A minibinder on the greasy, charged-edged face of a bacterial nucleotidyltransferase domain protein

The most distinctive feature of this site is a phenylalanine that stands out from a loop near the start of the target chain, offering a bare aromatic ring to whatever docks there. The target is a nucleotidyltransferase domain-containing protein from bacteria, and the sequence studied may be one domain of it.

Target sequence: MVLQKIRTNPTEALFSGYHRRILALLLMHPDQSYHVREIARLTEVPAGSLHRELKLFSESGILLREPAGNQVRYRANRECPIFAELAGILRKTVGLADVLREALTPLAAKVDVTFVFGSVAQGKEGVSSDVDVFVIGEASFANVVHAFAKTHEQLGREVNPVVMPKDSFRKKLKEGDHFVARIMKEPKLFLIGTANDLGKLAKDQPTQKSHRTRPRNSPAASRRAA

The binder is a minibinder of 89 residues.

Starting design: MKKKNKKKVTVLQFLILLELLILLLNPDNAEEPEEFLEKIIDKKFGGKSDDEVTYEDFKEILKPFSEKYGDEYPFAVGEFEFYFEKLFS

This is the structural model for those sequences.
Amino acid sequence: MVLQKIRTNPTEALFSGYHRRILALLLMHPDQSYHVREIARLTEVPAGSLHRELKLFSESGILLREPAGNQVRYRANRECPIFAELAGILRKTVGLADVLREALTPLAAKVDVTFVFGSVAQGKEGVSSDVDVFVIGEASFANVVHAFAKTHEQLGREVNPVVMPKDSFRKKLKEGDHFVARIMKEPKLFLIGTANDLGKLAKDQPTQKSHRTRPRNSPAASRRAA
Amino acid sequence: MKKKNKKKVTVLQFLILLELLILLLNPDNAEEPEEFLEKIIDKKFGGKSDDEVTYEDFKEILKPFSEKYGDEYPFAVGEFEFYFEKLFS
């Protein structure tokens, strides 16, 4: 019964990346309301899925649905009993994400997908405070290290990038590389792109083309490179 | 001195909060732990999404989840404890 209000398709994950992206947008900007098309653009959630998710959050009391003329707008419901908790979770994760994502802005055209992995993503607080970041794209290792140079002080933690071209990532995954296979199964905090983007990237076949790849990533080379 | 008013959290709100935590920590492999959690919650509340969740309800739900998934999702369990304790304090 409760499951049917949340889960819309037996083969989908109960709580998709779409839910997180919608809540992050609206709960991180609680003084703003958004038209559905703005939400679709900013979250990159397909319109069909977006309407269903907004209905769920409105019916649960997490969002307010505001008709405005011929349009419908949504905003966070600050009176929701779990508003502070939801916003706090999102700020805790998106705040780290915002610092790292902002650092990568100069390289955004050369990055396909980026996520935090390892102990921070797994919540192993007694093991490590370092932030391991996987960067998939054409950006060079040197440029990524340079982009993250000031984030160490901003976060009070070391940031350890792993940089890999998408063709190399695909090849390693197809070959059953232990490190890449483990990463696909482990928790991730996405910075650029989503789990859906990573899944598409893992399945696409590139055309044969020379590329400037510097795979610095292997199980033995996953240690800090900065 | 007035005592702090308790927040009244519905089953649906509680489930959304827990599953947001699971998804943030494991977006690619959240399905099995979400299904386990859903089963416990549906059994406990008989599918009533508007019922109130108490602190005792939280403990009864978290214990079997932590026993099964605590090693795999230690951050999620810690965040559940942190936020849910705060919610009822």

The ring is the target's Phe15. In the starting model, the binder's first helix runs across it, with Ile16, Glu19, Leu20 and Leu23 all in contact. The same helix also meets a greasy stretch of the target formed by Ile6, Phe57, Ile82, Leu86 and Ile89. At one edge, the side chains of the binder's Lys7 and Gln13 hydrogen-bond to the target's backbone, at Pro81 and Ser60 respectively. All structures and all shifts in binding described here come from a prediction model's view of the interface; nothing was measured at the bench. Each design is compared with the reference, meaning the best design so far.

1. The first design puts valine in place of Gly47, a loop residue of the binder that only grazes the target's Met1 and Val2. The substitution is predicted to be neutral with respect to affinity for the target, so the reference stays as it is. In the new model the pose shifts, Val47 holds no lasting contact, and the binder's Glu38 loses its salt bridge with the target's Arg7. The likely reason for the small effect is that Gly47 contributed little to begin with.

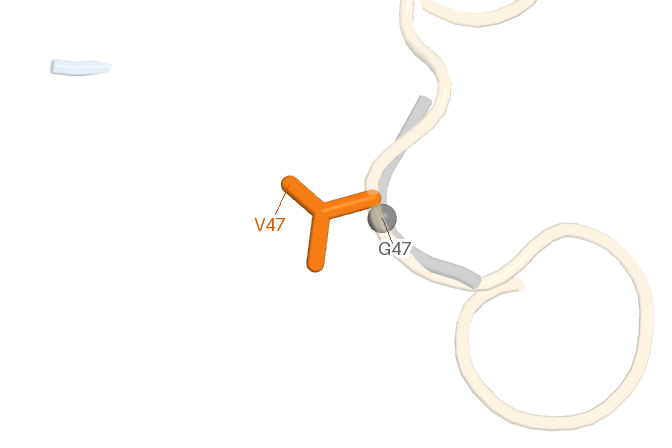
Close-up of valine in place of Gly47, with the old binder laid onto the new pose, the old side chain in gray and the new one in orange; target residues are blue in these views, but none is close enough to be drawn here. Only one of the repeated predictions is pictured each time, with dashes for its possible hydrogen bonds; only those that persist from model to model count as bonds in the text.

2. This design carries two swaps, histidine in place of Met1 and glutamate in place of Asp28. Both sit in loops of the binder, and neither old residue has a steady contact with the target. The predicted outcome of the pair is no real change in binding, and the reference stands. The new side chains also touch nothing lasting. The pose shifts, so that the binder's Asp42 hydrogen-bonds to the target's Thr11 while Leu12 leaves Ile6. Glutamate keeps aspartate's negative charge, which probably makes that swap a mild one.

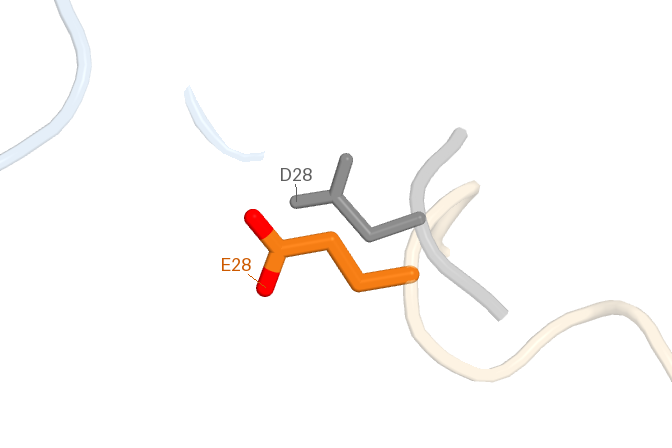
Close-up of glutamate in place of Asp28, with the old binder laid onto the new pose; no target residue is close enough to be drawn.

3. Here tyrosine stands in place of Leu21, on the binder's first helix, where the leucine rests against the target's Ile89. The swap is predicted to render the binder neither more nor less potent at binding the target, and the reference is unchanged. Tyr21 still rests against Ile89, although the pose as a whole shifts. An aromatic ring can cover a greasy neighbor much as leucine does, which may be why the exchange costs nothing.

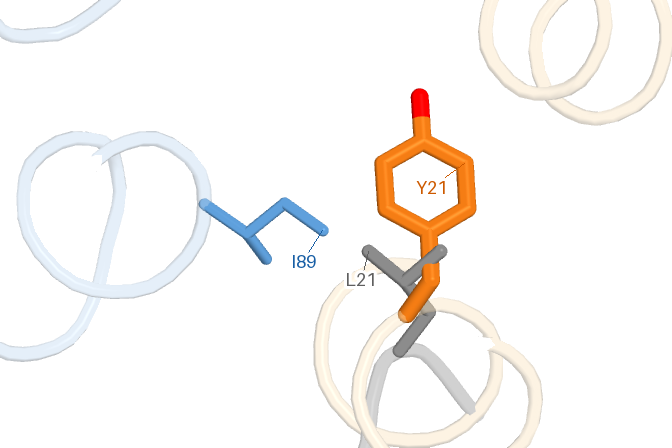
Close-up of tyrosine in place of Leu21, with the target's Ile89 drawn.

4. This design has leucine in place of Pro64, on the binder's third helix, away from the target and without steady contact. The swap appears beneficial to binding in the prediction, and the design becomes the new reference. Leu64 does not touch the target either, and the salt bridge between the binder's Glu79 and the target's Lys92 disappears, so the contacts do not explain the gain. A plausible reading is that leucine suits a helix better than proline and steadies the binder's own fold.

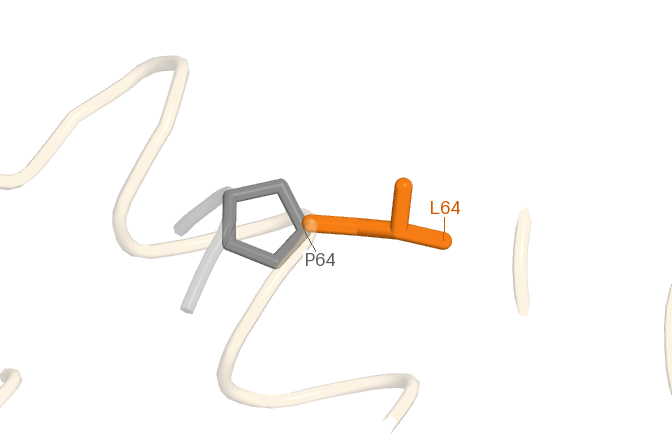
Close-up of leucine in place of Pro64; no target residue is close enough to be drawn.

5. Next, asparagine takes the place of Glu31, on the binder's second helix, where the glutamate has no steady contact. The substitution is predicted to be neutral with respect to affinity for the target, and the reference remains. Asn31 comes within light reach of the target's Arg7 and Leu14, while the binder's Leu15 gives up its contact with Ile6. Such faint new contacts probably add too little to matter.

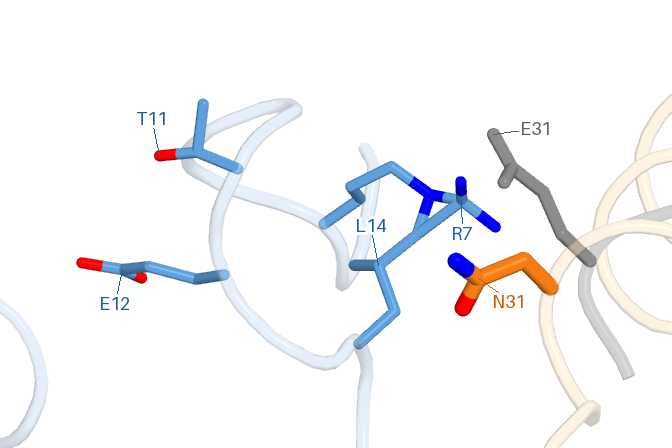
Close-up of asparagine in place of Glu31, with the target's Arg7, Thr11, Glu12 and Leu14 drawn.

6. Two swaps come together here: proline in place of Leu15, on the first helix, and serine in place of Leu87, on the fourth. Leu15 rests against the target's Ile6, and Leu87 against Ile82 and Glu85. The predicted outcome of the pair is a large loss of binding to the target, and the reference is kept. The model no longer settles on a binding arrangement it trusts, so there are no new contacts to read. Proline tends to break a helix and serine gives up greasy surface; either could be responsible, and the pair cannot say which.

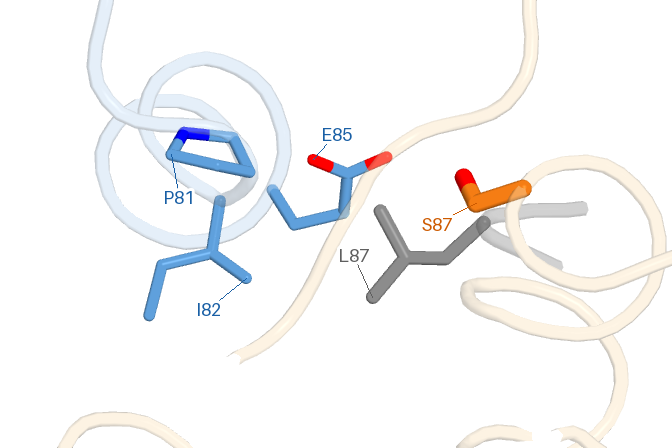
Close-up of serine in place of Leu87, laid onto the earlier design's pose, with the target's Pro81, Ile82 and Glu85 drawn.

7. This design places phenylalanine in place of Leu23, on the first helix, where the leucine lies against the target's Phe15. The swap is predicted to render the binder neither more nor less potent at binding the target, so the reference holds. Phe23 leaves Phe15 and lies against Arg20 instead. An aromatic ring can sit comfortably beside a positively charged side chain, so one contact has probably been traded for another of similar worth.

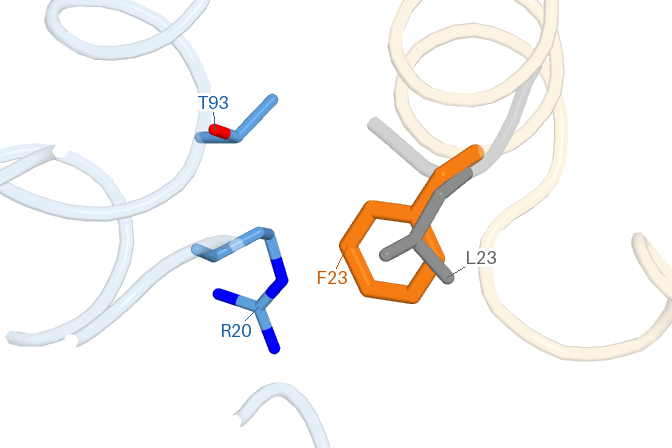
Close-up of phenylalanine in place of Leu23, with the old binder laid onto the new pose and the target's Arg20 and Thr93 drawn.

8. Leucine in place of Lys7 is paired here with methionine in place of Gln13. The lysine, in a loop, lies on the target's Pro81 and its side chain hydrogen-bonds to that residue's backbone. The glutamine, on the first helix, does the same to the backbone of Ser60 and also rests on Ile82. Together the swaps appear strongly detrimental to binding in the prediction, and the reference stays. No trustworthy pose emerges. Neither new side chain can form a comparable hydrogen bond, which is the likely problem, though the two losses cannot be separated here.

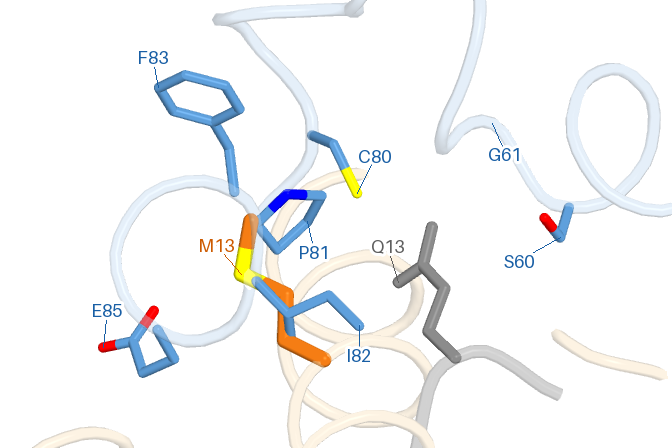
Close-up of methionine in place of Gln13, laid onto the earlier design's pose, with the target's Ser60, Cys80, Pro81, Ile82 and Glu85 among the residues drawn.

9. This design combines phenylalanine in place of Leu15 with histidine in place of Leu23, both on the first helix. Leu15 touches the target's Ile6, and Leu23 touches Phe15. The double substitution is predicted to be neutral with respect to affinity for the target, and the reference is retained. Phe15 of the binder reaches both Leu3 and Ile6, whereas His23 has no steady contact; the binder's Asp42 also comes to rest on Leu3. The larger ring may make up for what the more polar histidine gives away, but the pair leaves that open.

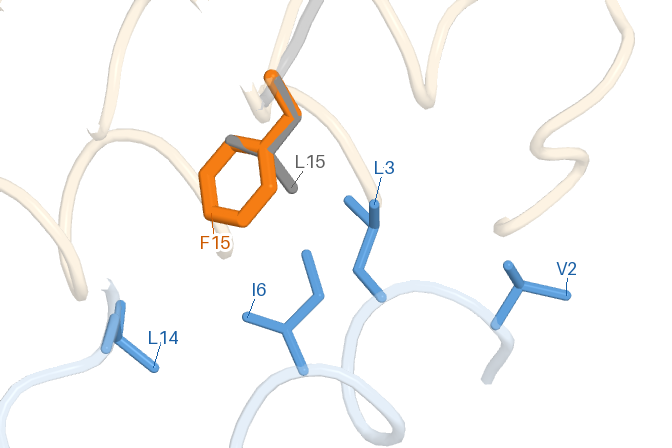
Close-up of phenylalanine in place of Leu15, with the target's Val2, Leu3, Ile6 and Leu14 drawn.

10. Isoleucine now stands in place of Leu87, on the binder's fourth helix, where the leucine rests on the target's Ile82 and Glu85. The predicted outcome is a gain in binding to the target, and this design becomes the reference. Ile87 keeps Glu85 but not Ile82, the binder's Leu17 lets go of Glu85, and Glu38 loses its salt bridge with Arg7. The list of contacts gets shorter, so it does not account for the improvement; the two side chains are equally greasy and differ only in shape.

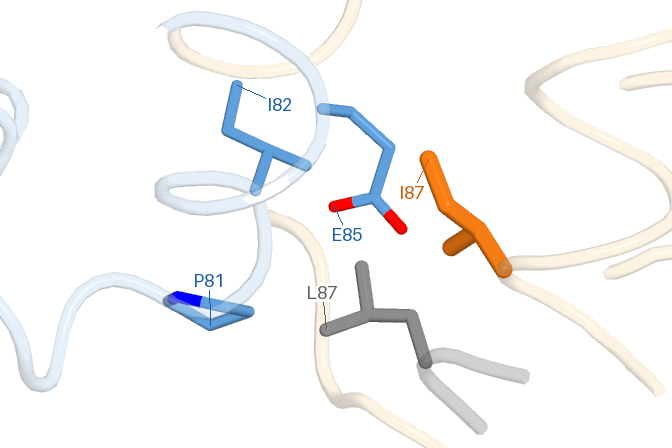
Close-up of isoleucine in place of Leu87, with the target's Pro81, Ile82 and Glu85 drawn.

11. In this design asparagine is in place of Ser49, a loop residue of the binder that brushes the target's Val2. The swap is predicted to render the binder less potent at binding the target, and the reference is unchanged. Asn49 brushes Leu3 instead, and the pose shifts. Glu38 regains its salt bridge with Arg7, but the binder's Ile16, Glu19 and Leu20 all come away from the target's Phe15. The bulkier asparagine may push the loop out of place, at the expense of that aromatic contact.

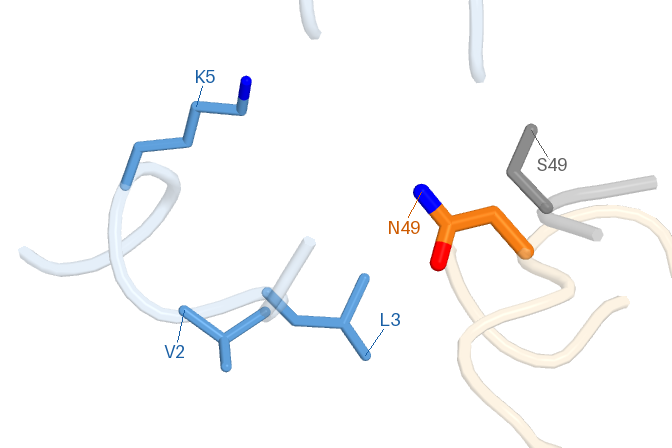
Close-up of asparagine in place of Ser49, with the target's Val2, Leu3 and Lys5 drawn.

12. Threonine in place of Gly47 is joined here by leucine in place of Ile87, which restores the starting residue at that position. Gly47 only skims the target's Met1 and Val2, and Ile87 rests on Glu85. The pair appears detrimental to binding in the prediction, and the reference stays. Thr47 and the binder's Asp42 now rest on Met1, and Leu87 recovers Ile82 alongside Glu85, but Ile16 loses Phe15 as the pose shifts. Undoing the isoleucine swap would be expected to cost something by itself; what threonine adds is unclear.

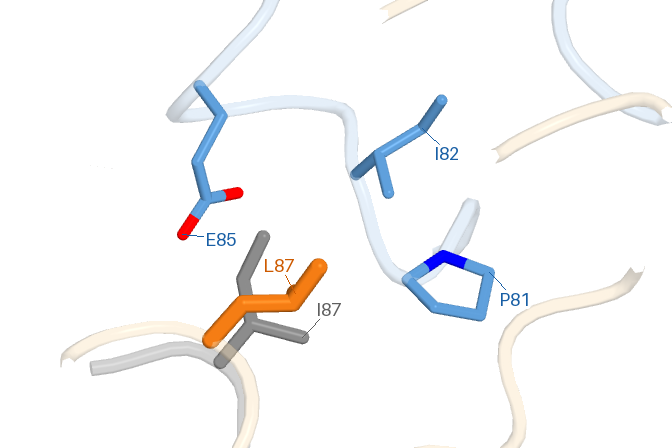
Close-up of leucine in place of Ile87, with the old binder laid onto the new pose and the target's Pro81, Ile82 and Glu85 drawn.

13. Here phenylalanine alone replaces Gln13, on the first helix. The glutamine's side chain hydrogen-bonds to the backbone of the target's Ser60, and it rests on Cys80 and Ile82. The substitution is predicted to reduce affinity for the target greatly, so the reference is kept. The model finds no pose it can stand behind. Phenylalanine has no polar group with which to replace the hydrogen bond, and its bulk may also fit poorly.

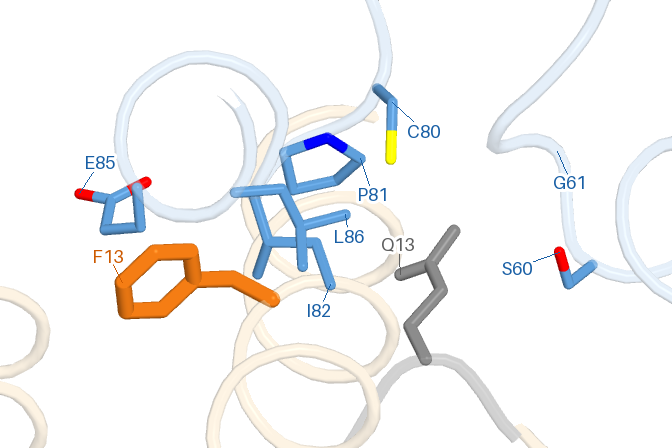
Close-up of phenylalanine in place of Gln13, laid onto the earlier design's pose, with the target's Ser60, Cys80, Pro81, Ile82 and Leu86 among the residues drawn.

14. This design pairs arginine in place of Lys7 with isoleucine in place of Leu12. In the reference, Lys7 lies on the target's Pro81, hydrogen-bonds to its backbone and forms a salt bridge with Glu85; Leu12, on the first helix, touches Ile6, Leu56 and Ser60. The predicted outcome of the pair is a gain in binding to the target, and the design becomes the reference. Arg7 keeps all of the lysine's contacts. Ile12 keeps Leu56 and Ser60 but not Ile6, Glu31 gains Leu14, and Leu17 leaves Ile82. Arginine preserves the positive charge facing Glu85, but how the gain divides between the swaps is unknown.

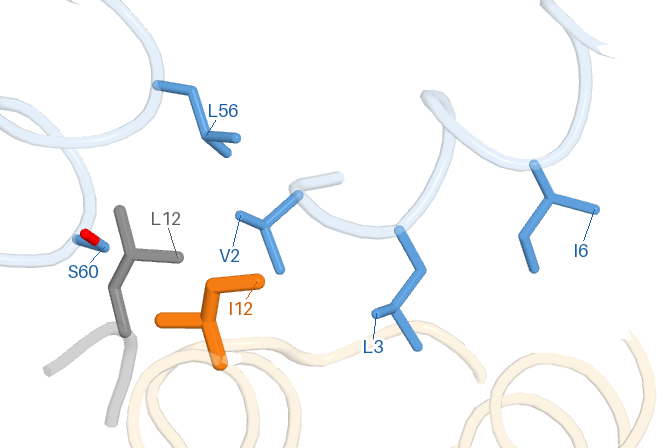
Close-up of isoleucine in place of Leu12, with the target's Val2, Leu3, Ile6, Leu56 and Ser60 drawn.

15. Isoleucine in place of Arg7 comes with proline in place of Ser49, both in loops of the binder. Arg7 holds Pro81 and Glu85 as just described, and Ser49 rests on the target's Val2. Together the swaps are predicted to render the binder less potent at binding the target, and the reference remains. Ile7 still lies on Pro81 but has neither the hydrogen bond nor the salt bridge, Pro49 has no steady contact, and Glu31 loses Leu14. An uncharged side chain cannot pair with Glu85, a likely part of the cost, though proline may share in it.

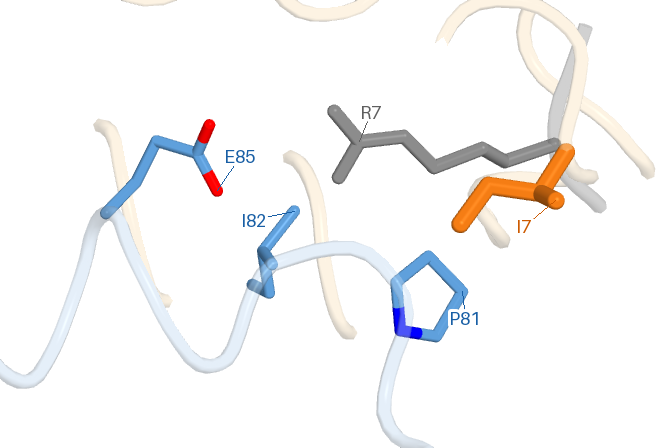
Close-up of isoleucine in place of Arg7, with the target's Pro81, Ile82 and Glu85 drawn.

16. This design has asparagine at two positions, in place of Leu17 on the first helix and in place of Gly47 in its loop. Leu17 rests on the target's Leu86, while Gly47 only skims Met1 and Val2. The pair appears strongly detrimental to binding in the prediction, and the reference stands. No dependable pose is found. A polar amide facing greasy Leu86 is a reasonable suspect, but the design does not isolate it.

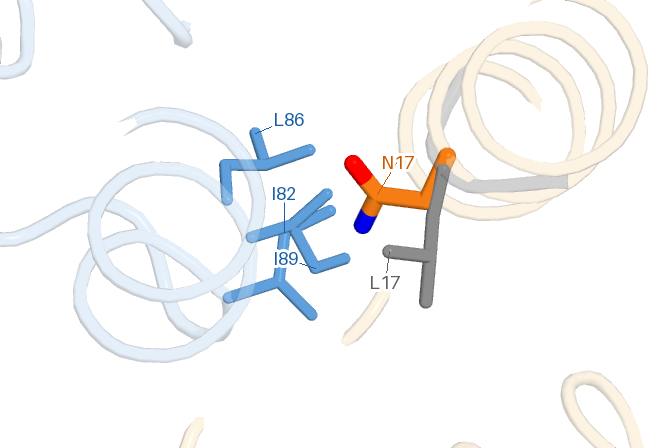
Close-up of asparagine in place of Leu17, laid onto the earlier design's pose, with the target's Ile82, Leu86 and Ile89 drawn.

17. Glutamine in place of Glu19 and isoleucine in place of Leu23 both fall on the first helix. Glu19 touches the target's Phe15, and Leu23 touches Phe15, Ser16 and Arg20. The double substitution is predicted to reduce affinity for the target, leaving the reference in place. Gln19 merely grazes His19, and Ile23 keeps only Ser16. The pose shifts: Ile16 and Leu20 also leave Phe15, Glu31 leaves Leu14, and Leu24 gains Ile89. The weaker hold on the aromatic ring is the likely reason, whichever swap sets it off.

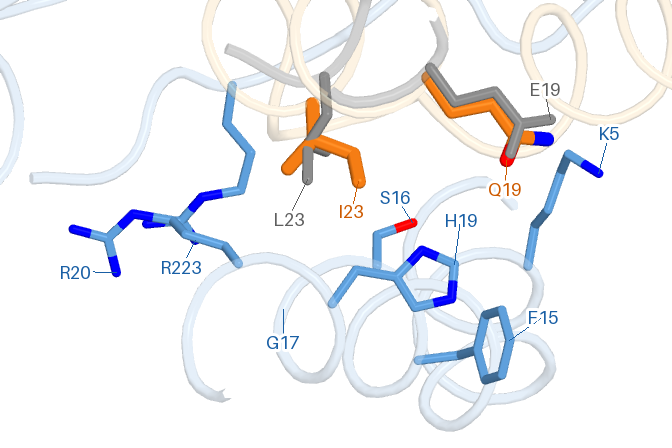
Close-up of isoleucine in place of Leu23 and glutamine in place of Glu19, with the target's Phe15, Ser16, His19 and Arg20 among the residues drawn.

18. Here threonine replaces Arg7 and glycine replaces Glu79, on the fourth helix. Arg7 has its contacts with Pro81 and Glu85, while Glu79 has no steady contact in the reference. The predicted outcome of the pair is a large loss of binding to the target, and the reference is not replaced. Thr7 touches nothing lasting, nor does Gly79; Leu17 gains Ile82 and Leu20 loses Ile89. Threonine is short and uncharged, so the lost anchor at position 7 probably matters, but glycine can also loosen a helix.

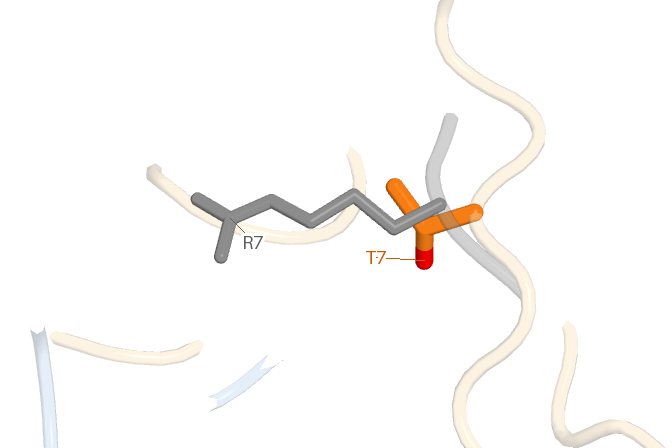
Close-up of threonine in place of Arg7, with the old binder laid onto the new pose; no target residue is close enough to be drawn.

The best design overall is therefore the one from paragraph 14, which differs from the start by arginine at 7, isoleucine at 12, leucine at 64 and isoleucine at 87. It is predicted to bind far better than the starting design, with a confidently modelled interface.

Final design: MKKKNKRKVTVIQFLILLELLILLLNPDNAEEPEEFLEKIIDKKFGGKSDDEVTYEDFKEILKLFSEKYGDEYPFAVGEFEFYFEKIFS

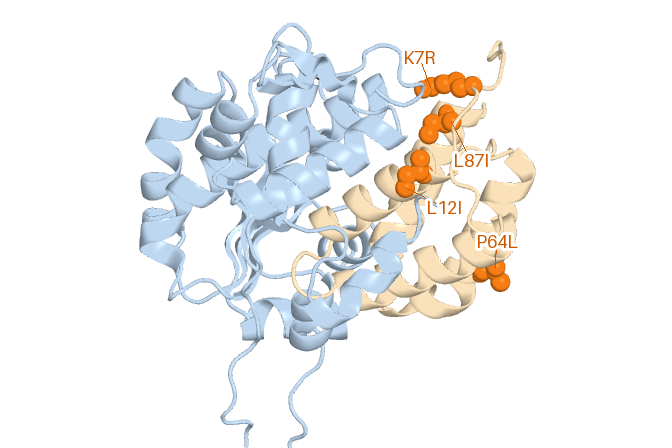
The whole final complex, with the target in pale blue, the binder in pale orange and the side chains that differ from the start as orange spheres.

What this target wants, as far as the predictions go, is a greasy helix with polar anchors at one edge. The helix centers on Phe15, which Ile16, Glu19, Leu20, Leu23 and Glu34 of the final binder all touch, and continues over Leu86, Ile89 and Leu90. Ile16, Leu20 and Leu24 were never changed, so their importance is inferred from contacts alone.

At position 13 the predictions favor glutamine, which reaches the backbone of Ser60: phenylalanine alone is very costly, and methionine failed in a pair. At position 7 they favor a long, positively charged side chain that can hold Pro81 and Glu85. Leucine, isoleucine and threonine there all came with losses, though always beside a second swap. Position 17 probably needs a greasy residue, again on the evidence of a pair.

Other positions are more forgiving. Position 21 accepts leucine or tyrosine, and position 23 accepts leucine or phenylalanine. Position 87 favors isoleucine over leucine, for reasons the contacts do not show. Isoleucine at 12 is known only as part of a winning pair. Serine is the safer choice at 49, since asparagine alone weakens the predicted binding. Valine at 47 changes nothing, while threonine and asparagine there appeared only in losing pairs.

The things to avoid are greasy replacements for the polar anchor at 13, loss of charge at 7, and, more tentatively, proline or polar residues on the helix face that meets the target. Leucine at 64 adds a last lesson: a residue that never touches the target can still improve the prediction, perhaps by steadying the binder itself.